# Minibinder design against a Nudix hydrolase domain-containing protein

The target was a Nudix hydrolase domain-containing protein from Candidatus Pacearchaeota.

Target sequence: MECKIKESKKISAGLLMYRIISKKLEVFLAHPGGLYYTKRNRGLWGIPKGEIDGQGIFQTAIREFNEETGIKVSEKKEDYIYLGTVKQKSGKIVYAWAFEKDFNGKIKSNTCSVEWPPKSGKKLEIPEVDKAEFFDEEEAREIIIPEQFEFIERLKEKLKI

Starting binder sequence: QTPEEKIKQYLKYLAALREILIKYLEKFKKEGYPDDDDERMFFIYLDMFDITLKELIEVIRRMNQ

Folding the sequences together gives this model.
Amino acid sequence: MECKIKESKKISAGLLMYRIISKKLEVFLAHPGGLYYTKRNRGLWGIPKGEIDGQGIFQTAIREFNEETGIKVSEKKEDYIYLGTVKQKSGKIVYAWAFEKDFNGKIKSNTCSVEWPPKSGKKLEIPEVDKAEFFDEEEAREIIIPEQFEFIERLKEKLKI
Amino acid sequence: QTPEEKIKQYLKYLAALREILIKYLEKFKKEGYPDDDDERMFFIYLDMFDITLKELIEVIRRMNQ
Repeated sequence: MECKIKESKKISAGLLMYRIISKKLEVFLAHPGGLYYTKRNRGLWGIPKGEIDGQGIFQTAIREFNEETGIKVSEKKEDYIYLGTVKQKSGKIVYAWAFEKDFNGKIKSNTCSVEWPPKSGKKLEIPEVDKAEFFDEEEAREIIIPEQFEFIERLKEKLKI
Repeated sequence: QTPEEKIKQYLKYLAALREILIKYLEKFKKEGYPDDDDERMFFIYLDMFDITLKELIEVIRRMNQ
């Protein structure tokens, strides 16, 4: 019996934007949009990312970061530090690349569009990301999707900090 | 649109949302742990269910005045 890929396994790719402030690493994490999430933080923040869709994995990371934050970034892979993959509890595999950039502006996120009412042609627009901030390592450990903390550890290794 | 027609329409909307929510719960049970993107969509639909239910209740209250 051929066992085709599990439909539950998804592959996403994203970017870890970081900065060094007073010799401390800070990482840029995104918070999910939606009413349910408005006052919830712990374990919910992550790198801006999206599901691969037939483009290259790196190209997906670049596209999703720009769409979710409005921040333009280099399209040259040599400008990035590859961080490998993590596997989230659901089985989702996340690829990540890191780059250094300070940012003090306001993000501009795309929306997810949900048709409602059914068969009406009407759509509700909900931001993919409702806020994004820099966190130091200790702050990030508290609020990041747990498996993604490994990206921060690997980044420290590659930066020799 | 009459109150009765609105009530029937809202009930149809709630039934459609129920089916969507059940499909997500079945997926979570099958996978053992919710994917973060799927969980977000589940809660978006759950918020829509709550809003729709509140609107239905308001229609019924106005009928009974």

All structures were predicted, and the binding outcomes were computed from them rather than measured.

## 1. K27V and I44T

In the starting binder, the first template, Lys27 of helix 1 lay near the target's like-charged Lys10, and Ile44 of helix 2 packed against target Ile126. Of the two designs, the template was the better predicted binder. Val27 made no lasting contact, while Thr44 still met Ile126. The smaller, more polar threonine may have covered that hydrophobic side chain less well.

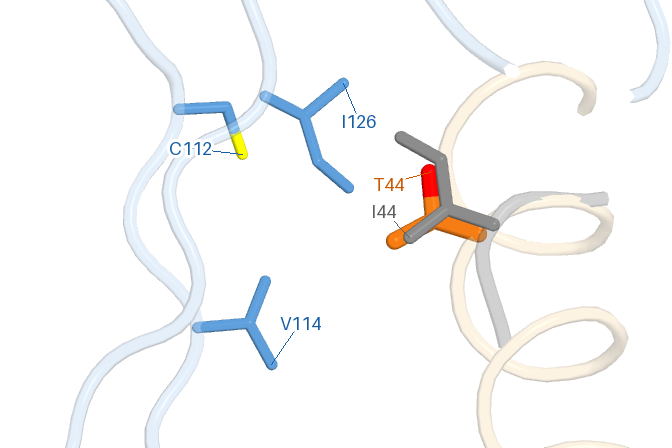
I44T with target Cys112, Val114 and Ile126, showing the old side chain in gray, the new one in orange and target residues in blue. Only one of the repeated predictions is pictured each time, with dashes for its possible hydrogen bonds; the text counts only contacts that most of the models share.

## 2. A16I and E39V

Binder Ala16 (helix 1) grazed target Trp116 and Pro118, and Glu39 (helix 2) grazed target Tyr37. The variant's interface was modelled to bind worse. Ile16 packed against Trp116, and Val39 lost touch with the target. These small contact changes did not explain the decline.

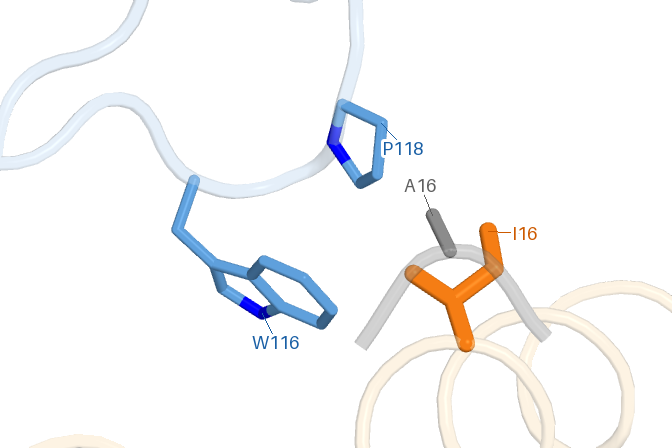
A16I with target Trp116 and Pro118.

## 3. D35A, D38E, R40L and I44T

The binder's loop residue Asp35 formed a salt bridge with target Lys92, and Asp38 (helix 2) with Lys10. Further along, Ile44 rested on Ile126, while Arg40 paired with Glu128, hydrogen-bonded to the backbone of Gly33 and Pro127, and engaged Tyr37. There was reason to expect much weaker binding from these substitutions. No reliable placement emerged, so the cause was unclear, though removing charged partners while shrinking Ile44 may have been too much at once.

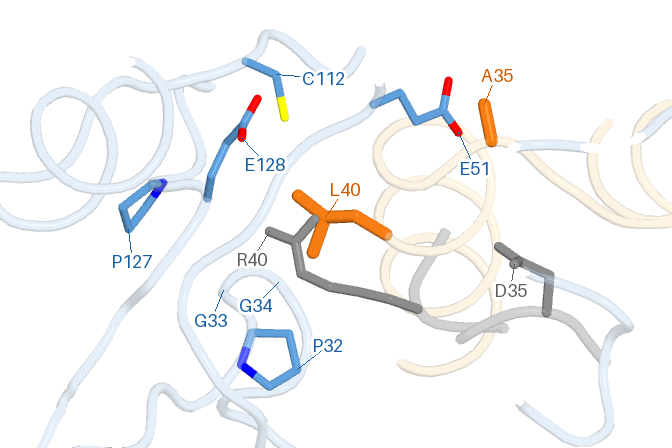
R40L and D35A with target residues including Gly33, Pro127 and Glu128.

## 4. Y13D, P34A, F43Y and M48F

Binder Tyr13 (helix 1) covered target Trp116, Pro117 and Pro118, and the loop's Pro34 brushed Ser90. In helix 2, Phe43 met Tyr36, and Met48 met Val114, Trp116 and Leu124. With these substitutions, the complex was predicted to form less readily. The binder shifted: Tyr43 moved to target Thr38 and Arg40, Phe48 kept the methionine's partners, and Asp13 reached only Pro118. Losing aromatic cover over the tryptophan and prolines was a plausible cause.

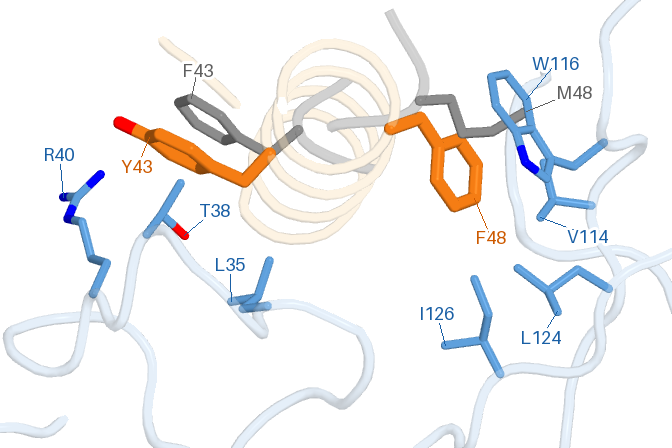
M48F and F43Y with target residues including Thr38, Arg40, Val114, Trp116 and Leu124.

## 5. E31S and Y33Q

Binder Glu31 (helix 1) had no stable target contact, and Tyr33 in the loop lay against target Lys89. The prediction for this pair was a probable impairment. Gln33 still met Lys89, but binder Asp35 and Asp37 now sat near the target's like-charged Glu51. A ring may have suited the lysine's hydrocarbon stem better than an amide did.

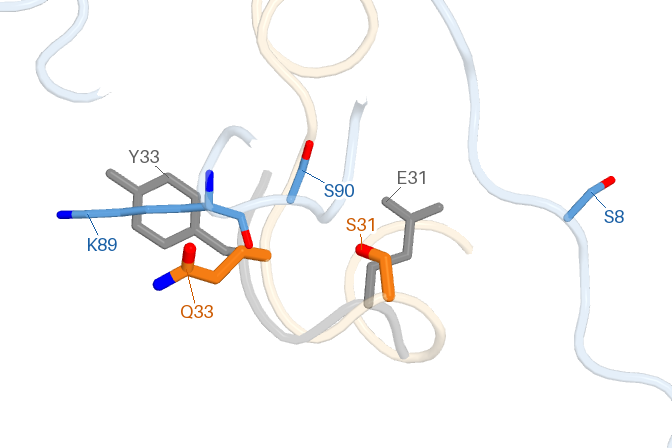
Y33Q and E31S with target Ser8, Lys89 and Ser90.

## 6. K27Q, Y33R, D35G and D38K

Binder Lys27 and Asp38 both faced target Lys10, while in the loop Tyr33 leaned on Lys89 and Asp35 paired with Lys92. The variant likely ranked below the template as a predicted binder. The pose moved, Arg33 and Gly35 made only glancing contacts, and Lys38 met target Ile5. Making this stretch more positive probably suited the lysine-rich surface poorly.

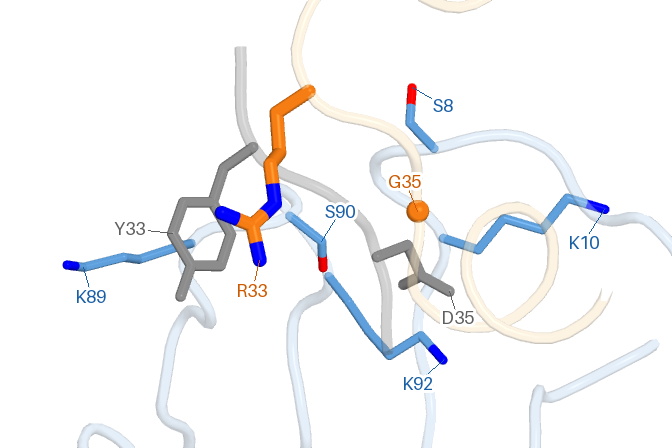
Y33R and D35G with target Ser8, Lys10, Lys89, Ser90 and Lys92.

## 7. L46V and M48L

In binder helix 2, Leu46 had no regular target partner, and Met48 packed against target Val114, Trp116 and Leu124. Between template and variant, the better predicted binder was the variant, which became the new template. Val46 stayed clear of the target, and Leu48 kept Trp116 and Leu124. Binder Asp38 lost its salt bridge, and Asp35 and Asp37 approached target Glu51, so the contacts did not explain the gain. Leucine, less flexible than methionine, may have been easier to hold in place.

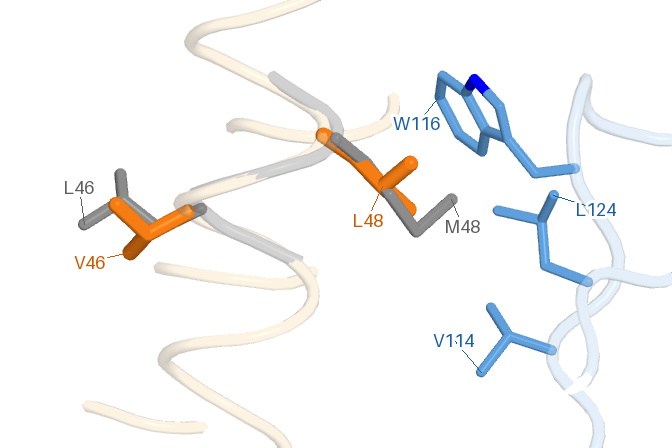
M48L and L46V with target Val114, Trp116 and Leu124.

## 8. L17R, F43I, Y45I and L48F

Binder Leu17 (helix 1) and Leu48 both touched target Trp116, with Leu48 also reaching Leu124. In helix 2, Phe43 met Tyr36 and Tyr45 met Val114. This variant's interface was computed to bind far worse. The binder could not be placed with confidence. Putting a charge at a hydrophobic contact and exchanging two rings for branched side chains were both possible causes.

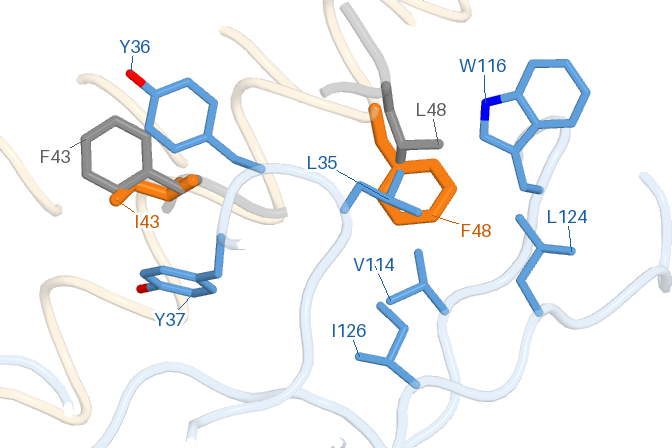
L48F and F43I with target residues including Tyr36, Trp116 and Leu124.

## 9. L17V, M41L, F43I and L48V

Binder Leu17 and Leu48 flanked target Trp116, Phe43 lay on Tyr36, and Met41 (helix 2) skimmed Cys112 and Val114. These substitutions were expected to weaken binding greatly. Both valines still touched Trp116, but Val48 fell short of Leu124. Leu41 met target Cys3, and Ile43 met Tyr36 and Tyr37. Valine and isoleucine branch close to the backbone and favor helices less than leucine, so poorer reach and helix stability may both have contributed.

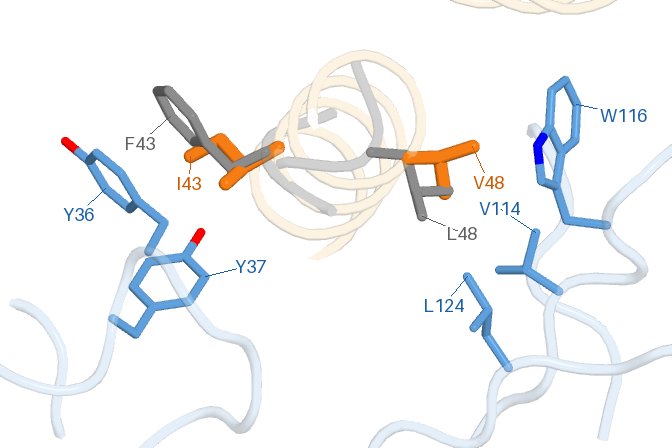
L48V and F43I with target Tyr36, Tyr37, Val114, Trp116 and Leu124.

## 10. D35E, D38N, F43M and D47A

Binder Asp35 paired with target Lys92, Asp38 had no settled partner, and Phe43 met Tyr36. Asp47 (helix 2) packed against Leu35 and Tyr36 and hydrogen-bonded to the Tyr36 backbone. Once these were replaced, the modelled complex formed far less readily. Glu35 traded Lys92 for target Gln88, Lys89 and Ser90, and Asn38 bonded to the Lys6 backbone. Met43 and Ala47 preserved packing, but alanine could not supply the aspartate's hydrogen bond. The new contacts apparently did not compensate for the lost polar ones.

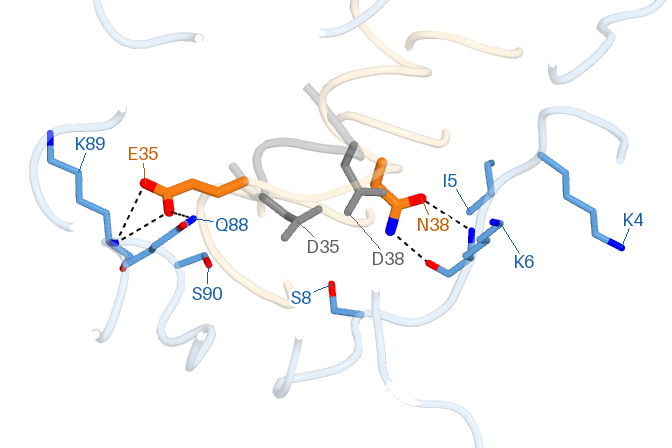
D35E and D38N with target residues including Lys6, Gln88, Lys89 and Ser90.

## 11. Y24D and R40K

Binder Tyr24 (helix 1) rested on target Ile5, while Arg40 engaged Tyr37, Glu128 and the backbone of Gly33 and Pro127. The computed verdict was a probable, and large, impairment. The binder moved, and Asp24 lost Ile5. Lys40 kept the Glu128 salt bridge but no longer reached Gly33 or Pro127. Positive charge alone seemed insufficient here, although losing Tyr24 could equally have been responsible.

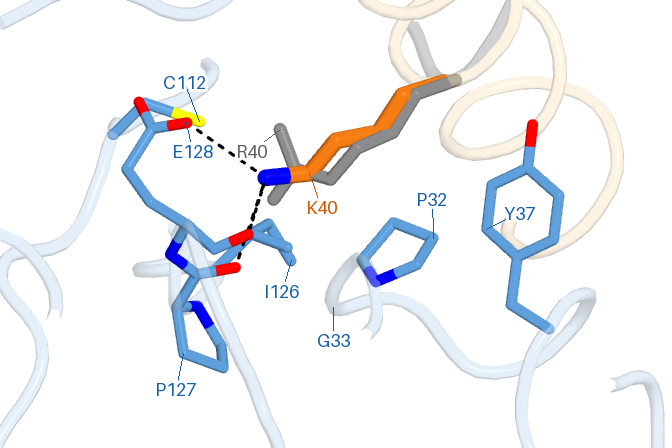
R40K with target residues including Gly33, Tyr37, Pro127 and Glu128.

## 12. K27N, Y33R, D35F and F43L

In the template, Lys27 hydrogen-bonded to the backbone of target Lys6, Tyr33 covered Lys89 and Ser90, Asp35 paired with Lys92, and Phe43 met Tyr36. The variant was predicted to rank far below the template. In an altered pose, Asn27 and Phe35 found no lasting partners, Arg33 only brushed the target, and Leu43 met target Leu35. Binder Asp36 also lost its salt bridges to Lys49 and Lys92, suggesting that the acidic stretch worked as a unit.

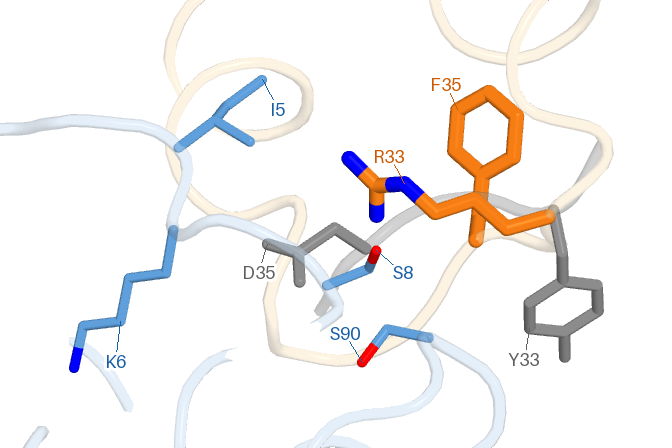
D35F and Y33R with target Ile5, Lys6, Ser8 and Ser90, with the old binder overlaid on the new pose.

## 13. D35H and F43L

Binder Asp35 paired with target Lys92 despite the nearby Glu51, and Phe43 packed against Tyr36. Of the two designs, the template was by far the better predicted binder. The pose changed, leaving His35 without a stable contact and Leu43 on target Thr38. This pointed to the acid at 35, the ring at 43, or both as important for positioning the binder.

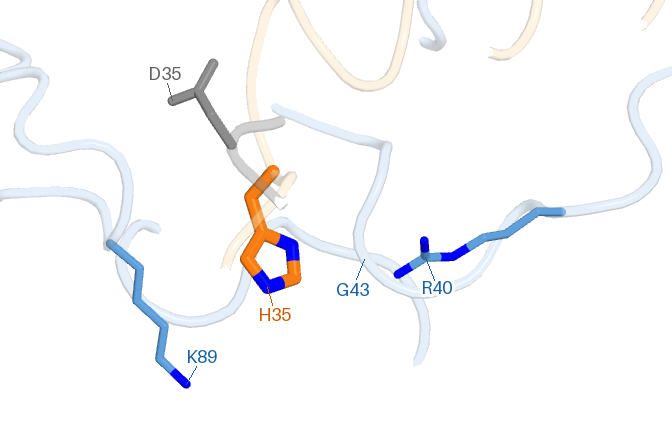
D35H with target Arg40, Gly43 and Lys89, with the old binder overlaid on the new pose.

## 14. A16Y, R40F, F43Y and R61K

Binder Ala16 grazed target Pro118, Arg40 held its polar contacts with Gly33, Tyr37, Pro127 and Glu128, and Phe43 met Tyr36. Arg61 (helix 2) had no steady partner. The variant's interface was predicted to bind better, and it became the template.

Tyr16 packed against Trp116 and Pro118, and Tyr43 added a hydrogen bond to Tyr36. Phe40 lay against Pro32, Gly33, Cys112 and Glu128, while Lys61 remained uninvolved. Broad aromatic packing apparently made up for the arginine's polar bonds. No single substitution could be credited, and F43Y had also appeared in the lower-ranked variant 4.

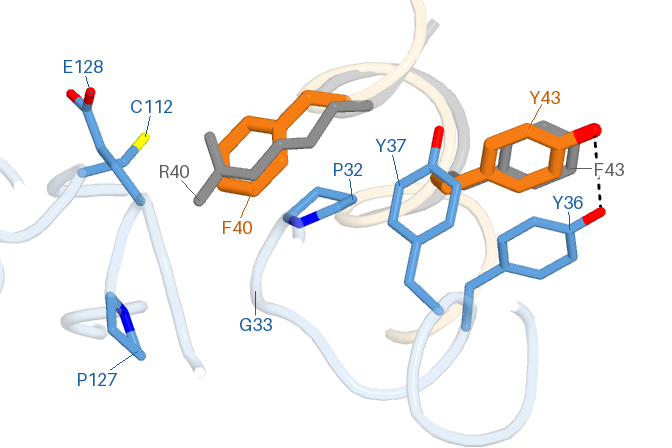
R40F and F43Y with target residues including Pro32, Gly33, Tyr36, Cys112 and Glu128.

## 15. L17Y, K23R, Y45G and D47E

In binder helix 1, Leu17 touched target Trp116 and Lys23 had no regular contact. In helix 2, Tyr45 met Val114, and Asp47 hydrogen-bonded to the backbone of Leu35 and Tyr36. There was reason to expect far weaker binding. No dependable pose was found. Glycine may have loosened the helix while uncovering Val114, and glutamate may have been too long for the backbone bonds.

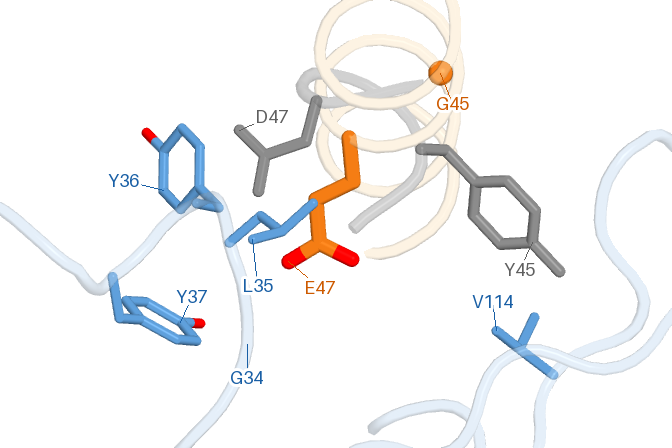
D47E and Y45G with target Gly34, Leu35, Tyr36, Tyr37 and Val114.

## 16. Y13E, D38P, Y43A and Y45D

Binder Tyr13 covered target Trp116, Pro117 and Pro118, Tyr43 engaged Tyr36, and Tyr45 met Val114, while Asp38 had no lasting partner. After these substitutions, the complex was expected to form much less readily. Its arrangement was too uncertain to interpret. Removing three interface rings, two in favor of acids, probably sacrificed much of the hydrophobic packing.

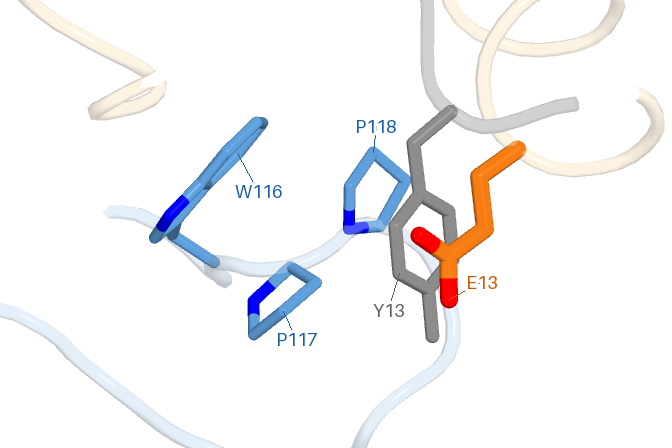
Y13E with target Trp116, Pro117 and Pro118.

## 17. Y13D and D47G

Binder Tyr13 lay across the target's tryptophan and proline patch, and Asp47 gripped the backbone of target Leu35 and Tyr36. The prediction was a probable severe impairment. Asp13 still touched Trp116 and Pro118 but lost Pro117, and Gly47 only skimmed Leu35. A charge on a nonpolar patch and the missing hydrogen bonds could each have contributed.

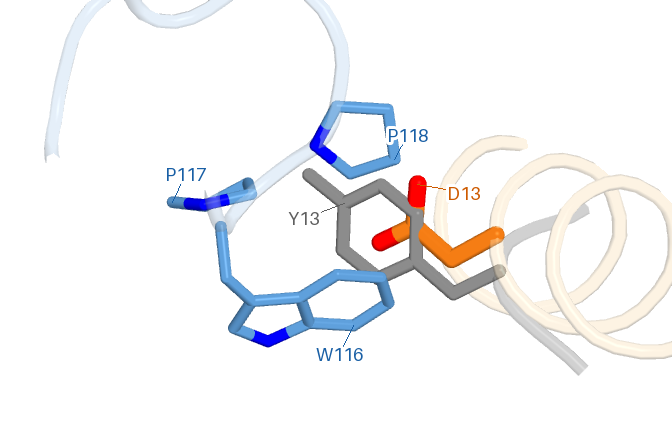
Y13D with target Trp116, Pro117 and Pro118.

## What the predictions favored

Variant 14 was the best overall, with a confidently modelled interface and far better predicted binding than the start. It carried A16Y, R40F, F43Y, L46V, M48L and R61K.

Final binder sequence: QTPEEKIKQYLKYLAYLREILIKYLEKFKKEGYPDDDDEFMFYIYVDLFDITLKELIEVIKRMNQ

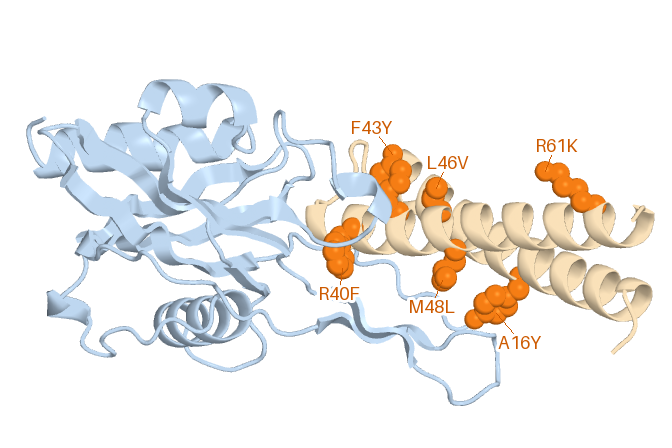
The final complex, with the target in pale blue, the binder in pale orange and side chains that differ from the start as orange spheres.

Because substitutions always came in groups, the preferences at individual positions were inferences. The predictions favored hydrophobic cover around target Trp116 and its neighboring prolines, supplied by binder Tyr13, Tyr16, Leu17 and Leu48. Binder Met41, Ile44 and Tyr45 extended this surface over target Cys112, Ile126 and Val114. Aromatic rings suited binder position 40 against target Pro32 and Gly33, position 43 against Tyr36, and position 33 against Lys89.

The favored polar contacts came from short acidic side chains. Binder Asp35, Asp36 and Asp37 paired with target Lys92, the latter two also with Lys49, and Asp47 bonded to the backbone of target Leu35 and Tyr36. Every variant that replaced Asp35 or Asp47 was predicted to bind worse. The predictions also argued against charges at binder positions 13 and 17, nonaromatic residues at 33, 43 and 45, and smaller side chains such as threonine at 44 or valine at 48.